Shaping a minibinder for NusB

A phenylalanine juts from a helix of the transcription antitermination protein NusB, amid tyrosines, leucines and charged side chains. This surface is the target site for a 64-residue minibinder.

Target sequence: MLKAQLNTKSISRIAAIQTMYQYEDGENDIDIETLLLKLIDFYKNEDIKSDYELDSKSKLKPRPSYNHLKELVKFSHENLEEIDAIIETHLTKEWTLQKMPKLLTATLRVAICEIKYFPETPRKVIINEYTDIASDMLDEGEIGFVNSVLDHYSTKKI

Starting binder: MMTREELKRRIEEIIEAIRGSESIREAFEVVFDPEEAKKMSRAQQRFFLYLALFALRTLLDELN

The two are predicted to dock like this:
């Protein structure tokens, strides 16, 4: 079932995950600021018919908050070592960050970034949003891992 | 071997097919295996569709 994500901040979170996913995939080919600007242009200018799947009369295209998108990507990139270190505390010794599926990694990176660096949004809201995103975007085992990591930070300091 | 102009035309055709598709699944299946669509939620299909469309637009811009 398509989960309707008409909230501009929710769309920003998914777009930030996309940016971090693509940056890791093509890391040596393009800097992150250039990639982000191209993605923003894409979101502003790409208008595909299937985005209106549920209501073809609606003129509402799902659009990110571009400021929130930029901040999520900037803070994720600038603090990546700290963010990755946090993720690594949740891995068993059989797992390494490099062995994690890329979409799982990108999702956790942006989620942890928002929990740590965006105190203006209540932590419970952030955790619920990324739990919902993970539910829609990841495989069943990966969803469980995201839920476990994010539940830890529902009460604990990051 | 495809010429630069043939490659550009093929990419443009794919992008237009994606843009004109009536559903997320139809758009996804322009570039991806329909058997993969069966295993995926609409959110997953849309995520990878957006990755593919962005990559195609980037490649087209580089060929211009």
């Amino acid at each position: 079932m398509l989960k309707a994500q008409l909230n501009t901040k929710s769309i920003s979170r998914i777009a930030a995950i996309q940016t971090m996913y693509q940056y890791e995939d093509g890391e040596n080919d393009i800097d992150i600021e250039t990639l982000l600007l191209k993605l923003i242009d894409f979101y502003k200018n790409e208008d595909i018919k299937s985005d209106y799947e549920l209501d073809s009369k609606s003129k509402l295209k799902p659009r990110p908050s571009y400021n929130h998108l930029k901040e999520l990507v900037k803070f994720s990139h600038e603090n990546l070592e700290e963010i990755d270190a946090i993720i690594e505390t949740h891995l068993t010794k059989e797992w390494t960050l490099q062995k994690m599926p890329k979409l799982l990694t990108a999702t956790l990176r942006v989620a942890i970034c928002e929990i740590k660096y965006f105190p203006e949004t209540p932590r419970k809201v952030i955790i619920n949003e990324y739990t919902d995103i993970a539910s829609d975007m990841l495989d069943e085992g990966e969803i469980g891992f995201v839920n476990s990591v994010l539940d830890h930070y529902s009460t604990k300091k990051i | 071997m495809m010429t630069r102009e043939e490659l550009k035309r093929r990419i443009e055709e794919i992008i237009e097919a994606i843009r004109g598709s009536e559903s997320i699944r139809e758009a996804f299946e322009v570039v991806f295996d329909p058997e993969e669509a069966k295993k995926m939620s609409r959110a997953q299909q849309r995520f990878f569709l957006y990755l593919a469309l962005f990559a195609l637009r980037t490649l087209l811009d580089e060929l211009n």

Every structure and outcome here comes from a computer prediction, and none from a laboratory measurement.

The binder lays its fourth helix across target Y21 and F42, while residues around its first loop meet the target stretch from E46 to E53. Each mutant is made from the current lead, the best design so far, and compared with it.

Problem: Binder A43, early in the fourth helix, rests against target D136. What does A43→G do?

Solution: The mutant ranks better and becomes the current lead. The backbones of binder G43 and Q44 now hydrogen bond to that of target D136, and Q44 also reaches target D139. Removing the methyl group probably lets the chains draw closer.

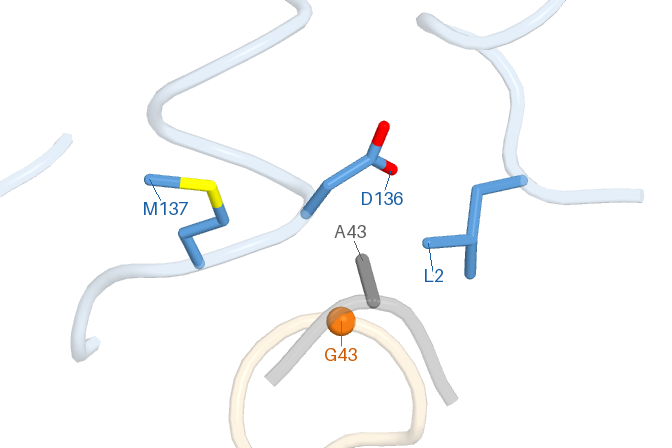
Binder A43→G, with the old side chain in gray, the new residue in orange and target L2, D136 and M137 in blue. Each close-up shows one of several predicted models, with close polar atoms joined by dashes; the discussion ignores those that don't recur across predictions.

Problem: Binder Q44 touches target D136, M137 and D139, while R57, farther along the helix, forms a salt bridge with target E46. What follows from Q44→S with R57→Q?

Solution: Predicted binding is about the same, so the current lead stays. Serine keeps the D136 and M137 contacts but lets go of D139, and glutamine finds no lasting partner. The salt bridge from binder E22 to target K49 also disappears. These polar links may add little because water competes for them.

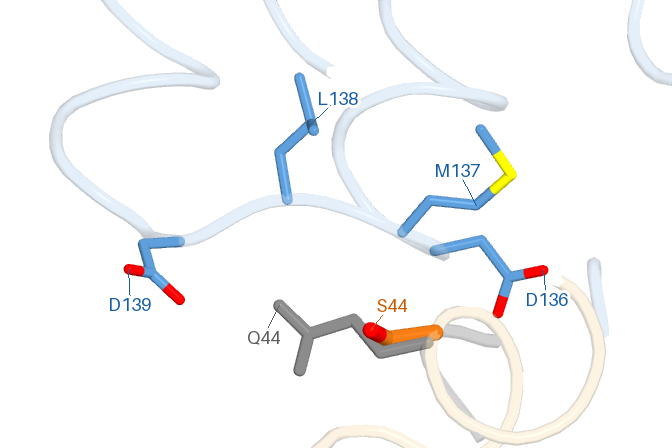
Binder Q44→S beside target D136, M137, L138 and D139.

Problem: Binder F48 leans on target L103, and binder R57 pairs with target E46. How does the design fare with F48→M and R57→Y?

Solution: The pair is predicted to weaken binding greatly and is dropped. Methionine makes no stable contact, while tyrosine meets target F42 and hydrogen bonds to E46. The binder shifts, losing its backbone bonds to target K49 and S50. The ring removed at 48, the ring added at 57, or both could be responsible.

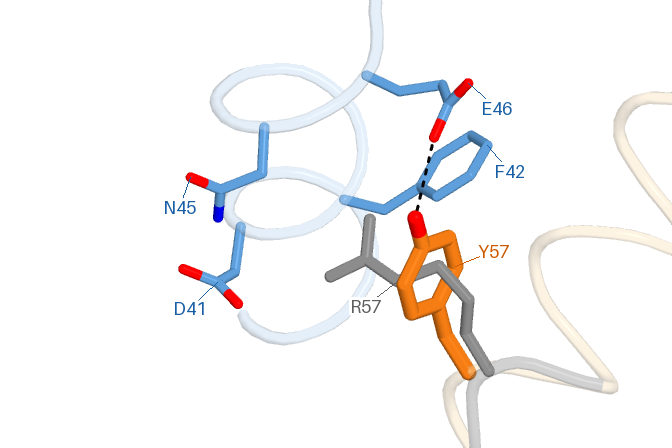
Binder R57→Y with target D41, F42, N45 and E46.

Problem: In the middle of the fourth helix, binder L51 lies against target Q18, Y21 and Q22. Two turns on, T58 only grazes target K38. What comes of L51→V with T58→Q?

Solution: Together they are predicted to stabilize the complex, and both are carried forward. Valine keeps Y21 and Q22, and glutamine lies along K38 and hydrogen bonds to it. Binder F47, F48 and Y50 gain contacts with target I17, Y21 and D51, respectively. The smaller valine may let the helix settle while glutamine adds reach, but their shares cannot be separated.

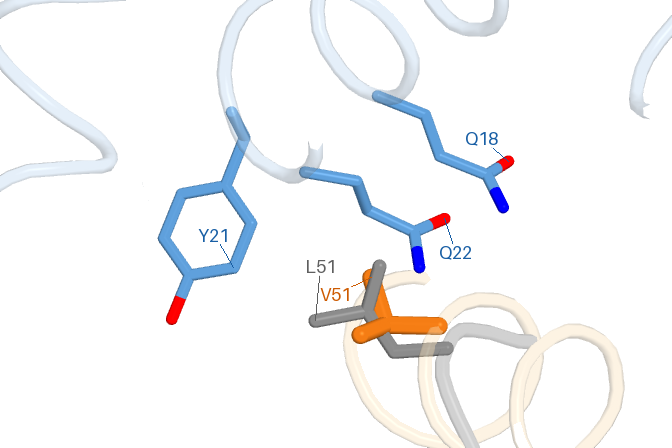
Binder L51→V beside target Q18, Y21 and Q22.

Problem: Binder D61, near the end of the fourth helix, has no regular partner on the target. Does reversing its charge with D61→K matter?

Solution: The ranking hardly moves, and the substitution is not kept. Lysine forms a salt bridge with target D41, but at the rim such a pair probably only repays the cost of shedding water and restraining a flexible side chain.

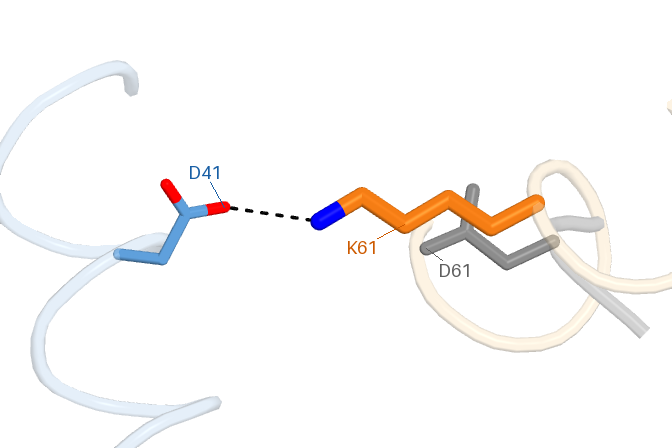
Binder D61→K and target D41.

Problem: Binder F54 sits among target Q22, L35, K38, L39 and F42, and binder Q58 hydrogen bonds to K38. What happens with F54→R and Q58→V?

Solution: This mutant is a far poorer predicted binder and is discarded. It docks differently, with arginine contacting target S10 and I14 and pairing with E129 and D132, and valine against target N7. A charge likely suits the largely nonpolar pocket poorly, though the lost glutamine bond may also count.

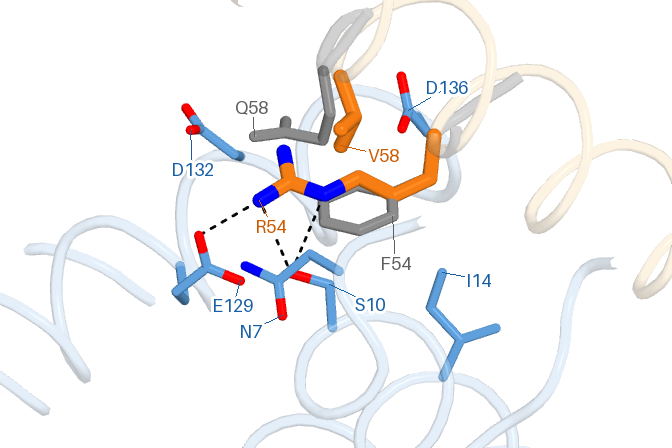
Binder F54→R and Q58→V, with the old binder laid onto the new pose, near target N7, S10, I14, E129, D132 and D136.

Problem: Binder R19, in the first helix, pairs with target E46 and shares a backbone hydrogen bond with target K49. Binder I24, in the second, touches target S50 and bonds through its backbone to target E53. What do R19→K and I24→M change?

Solution: Predicted binding holds level, and the current lead stands. Lysine keeps the K49 bond and methionine still meets S50, but the links to E46 and E53 go, as does the backbone bond from binder S21 to S50. Neither original side chain seems essential.

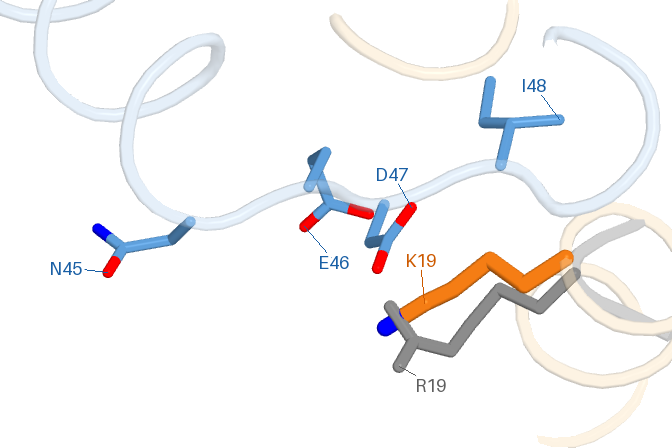
Binder R19→K near target N45, E46, D47 and I48.

Problem: Binder I18, also in the first helix, just brushes target I48. What is the effect of I18→F?

Solution: The mutant ranks worse and is set aside. The ring finds no steady partner, binder R19 and S21 lose their backbone bonds to target K49 and S50, and binder Y50 no longer presses against target D51. The extra bulk probably nudges the neighboring loop out of position.

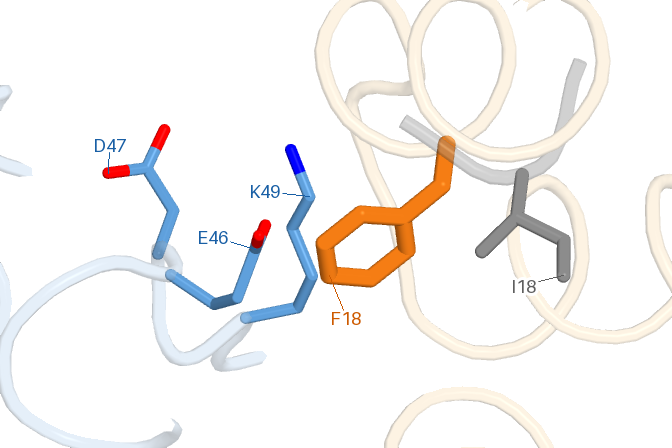
Binder I18→F with target E46, D47 and K49.

Problem: Binder F48 touches target Y21 and L103. Binder Y50 nestles against target F42, Y43, I48 and D51, with hydrogen bonds to target D51, K61 and, from its backbone, Q18. What if the rings are swapped by F48→Y and Y50→F?

Solution: The complex is predicted to be about as stable, and neither substitution is adopted. Binder Y48 keeps only L103, while F50 gives up D51 and K61 but retains the rest. This suggests that the ring at 50 matters more than its hydroxyl.

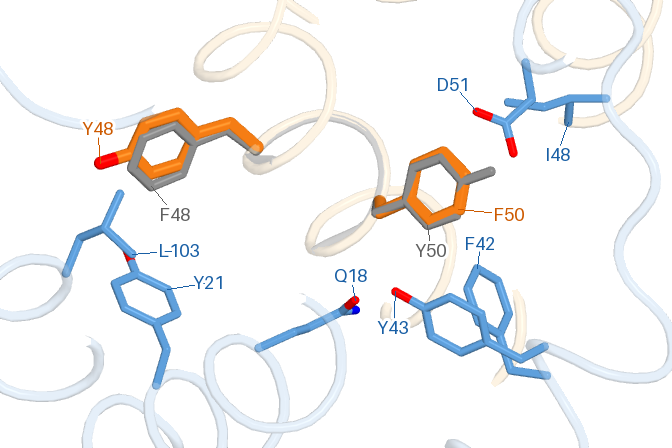
Binder Y50→F and F48→Y among target Q18, Y21, F42, Y43, I48, D51 and L103.

Problem: Binder F47 fills a hollow lined by target I17, Q18, Y21, L103 and M137. How does F47→M compare?

Solution: It is predicted to weaken binding, so phenylalanine stays. Methionine reaches Q18, L103 and M137 but misses I17 and Y21, and binder F48, Y50 and F54 also lose contacts. A flexible chain apparently cannot fill this hollow as a broad, rigid ring does.

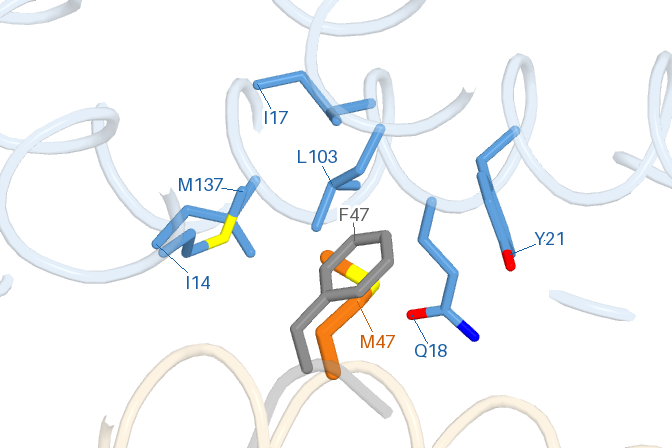
Binder F47→M amid target I14, I17, Q18, Y21, L103 and M137.

Problem: Binder I24 rests on target S50, with its backbone bonded to target E53. What does shortening it by I24→V do?

Solution: The mutant ranks alongside the current lead and does not replace it. Valine keeps the backbone bond and loses the touch on S50, which therefore seems to be worth little.

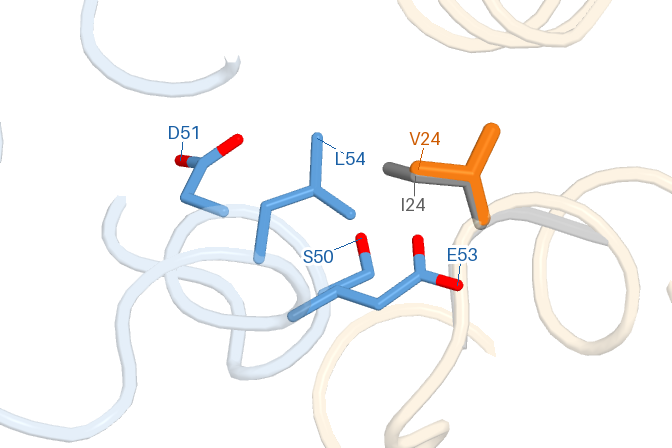
Binder I24→V near target S50, D51, E53 and L54.

Problem: Binder loop residue E22 lies along target K49 in a salt bridge, and binder A27, in the second helix, skims target S50. What results from E22→D with A27→R?

Solution: Predicted binding is essentially unchanged, and both are left behind. Aspartate loses hold of the target, while arginine pairs with target D51. Binder I24 and R46 gain contacts around D51, but the backbone bonds to K49 and S50 disappear. The gains and losses may cancel.

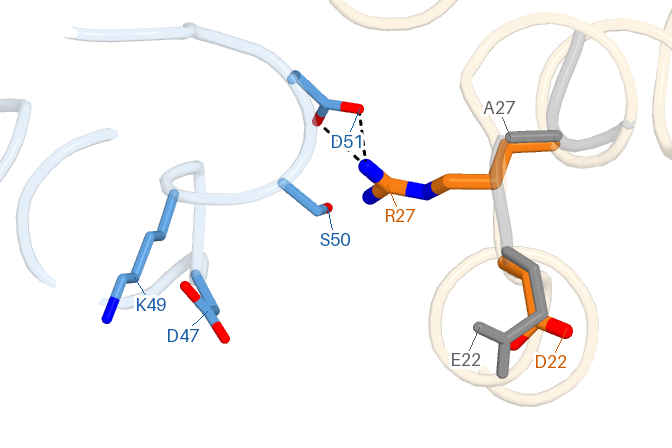
Binder A27→R and E22→D with target D47, K49, S50 and D51.

Problem: Binder F47 occupies its hollow beside target I17, Y21 and M137, and binder L53 touches target F42, E46 and I48. Where do F47→V and L53→I leave the design?

Solution: They are predicted to destabilize the complex severely and are rejected. Valine still meets target Q18, Y21 and L103 but falls short of I17 and M137, and isoleucine retains only F42. Binder F48 and Y50 lose contacts too. An underfilled hollow would agree with the F47→M result, although the change at 53 may add to the loss.

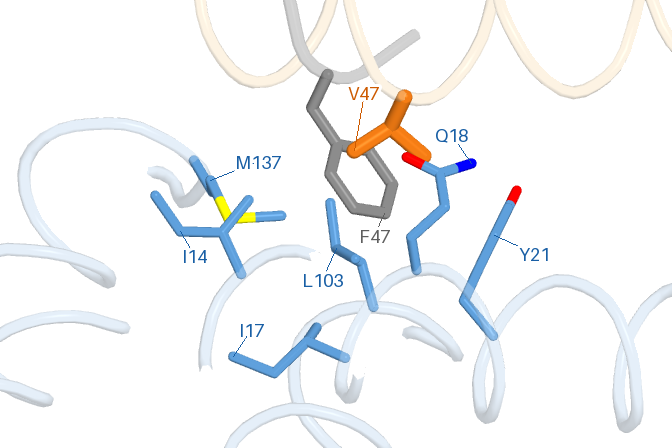
Binder F47→V amid target I14, I17, Q18, Y21, L103 and M137.

Problem: Binder V51 contacts target Y21 and Q22. Does one more carbon, from V51→I, make a difference?

Solution: The mutant is a comparable predicted binder, and valine remains. Isoleucine adds a contact with target Q18, while binder F54 loses its contact with Q22. Either branched side chain appears to fit.

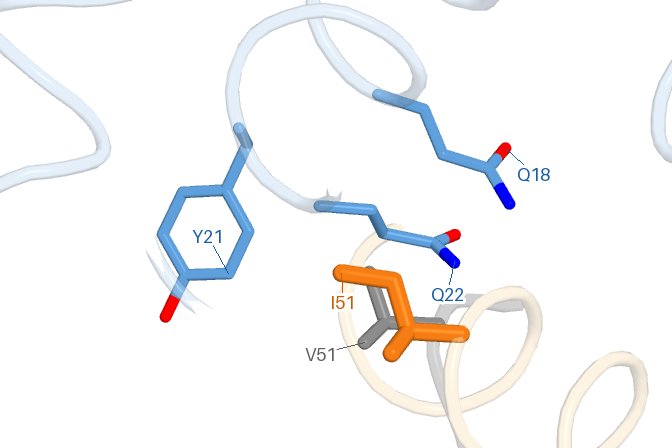
Binder V51→I beside target Q18, Y21 and Q22.

Problem: Binder Q44 lies on target M137 and hydrogen bonds to its backbone and to target D139. Binder A55, on the same helix, makes no consistent contact. What do Q44→K and A55→D bring?

Solution: The pair is predicted to strengthen binding, and this mutant becomes the current lead. Lysine stays on M137, shares a backbone bond with target D136 and forms a salt bridge with D139. Aspartate hydrogen bonds to target Q22. A positive charge plausibly suits the acidic patch, but either substitution could supply the gain.

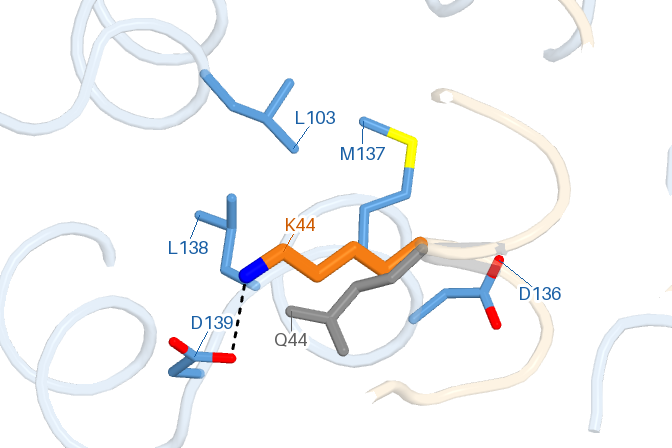
Binder Q44→K with target L103, D136, M137, L138 and D139.

Problem: Binder E22 still pairs with target K49. How does the charge reversal E22→R play out?

Solution: It ranks about the same and is not retained. Arginine scarcely reaches target S50, and the backbone bonds to K49 and S50 are lost, while binder I24 and R46 settle against target D51. This edge again seems able to trade one set of contacts for another.

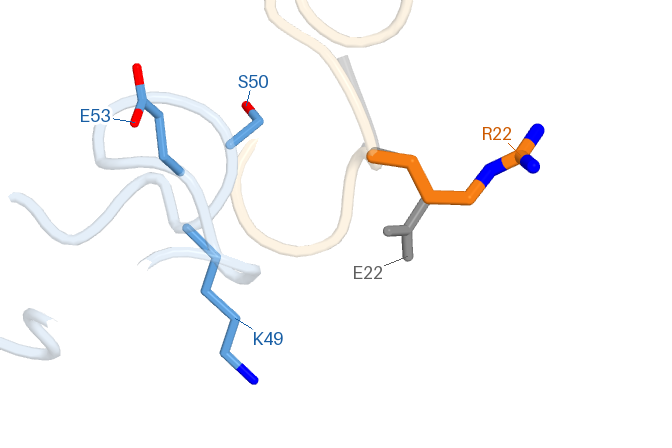
Binder E22→R near target K49, S50 and E53.

The best design carries A43→G, Q44→K, L51→V, A55→D and T58→Q. It ranks far better than the starting binder, and its interface is predicted with confidence.

Final binder: MMTREELKRRIEEIIEAIRGSESIREAFEVVFDPEEAKKMSRGKQRFFLYVALFDLRQLLDELN

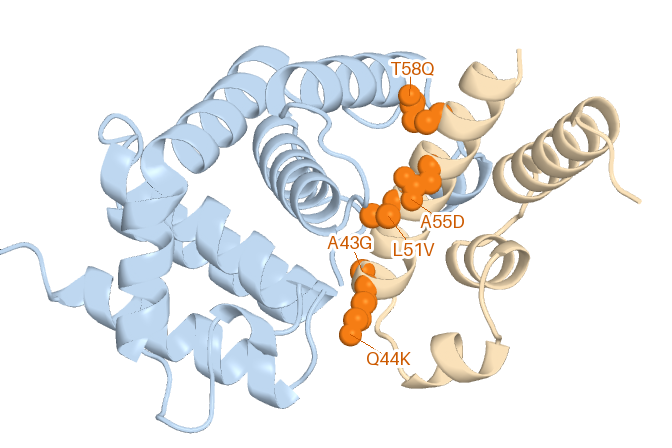
The whole final complex, with the target in pale blue, the binder in pale orange and side chains that differ from the start as orange spheres.

Against NusB, the predictions favor a helix anchored by aromatic rings. Binder F47 fills the hollow between target Y21 and M137, with F48 beside it on target L103, and binder F54 sits by target L35, L39 and F42. Binder position 50 covers target F42 and Y43, apparently with either tyrosine or phenylalanine. Around these rings, the favored binder has valine or isoleucine at 51 and leucine at 53.

Glycine at binder position 43 is favored where the backbone approaches target D136. Binder K44, D55 and Q58 supply polar partners for target D139, Q22 and K38, respectively, though each is supported only as half of a paired substitution.

The predictions offer little reward for rearranging salt bridges at binder positions 19, 22, 27 and 61. They disfavor a slimmer side chain at 47 and a bulky ring at 18 and, less certainly because the evidence comes from pairs, a charge at 54 or the loss of the ring at 48.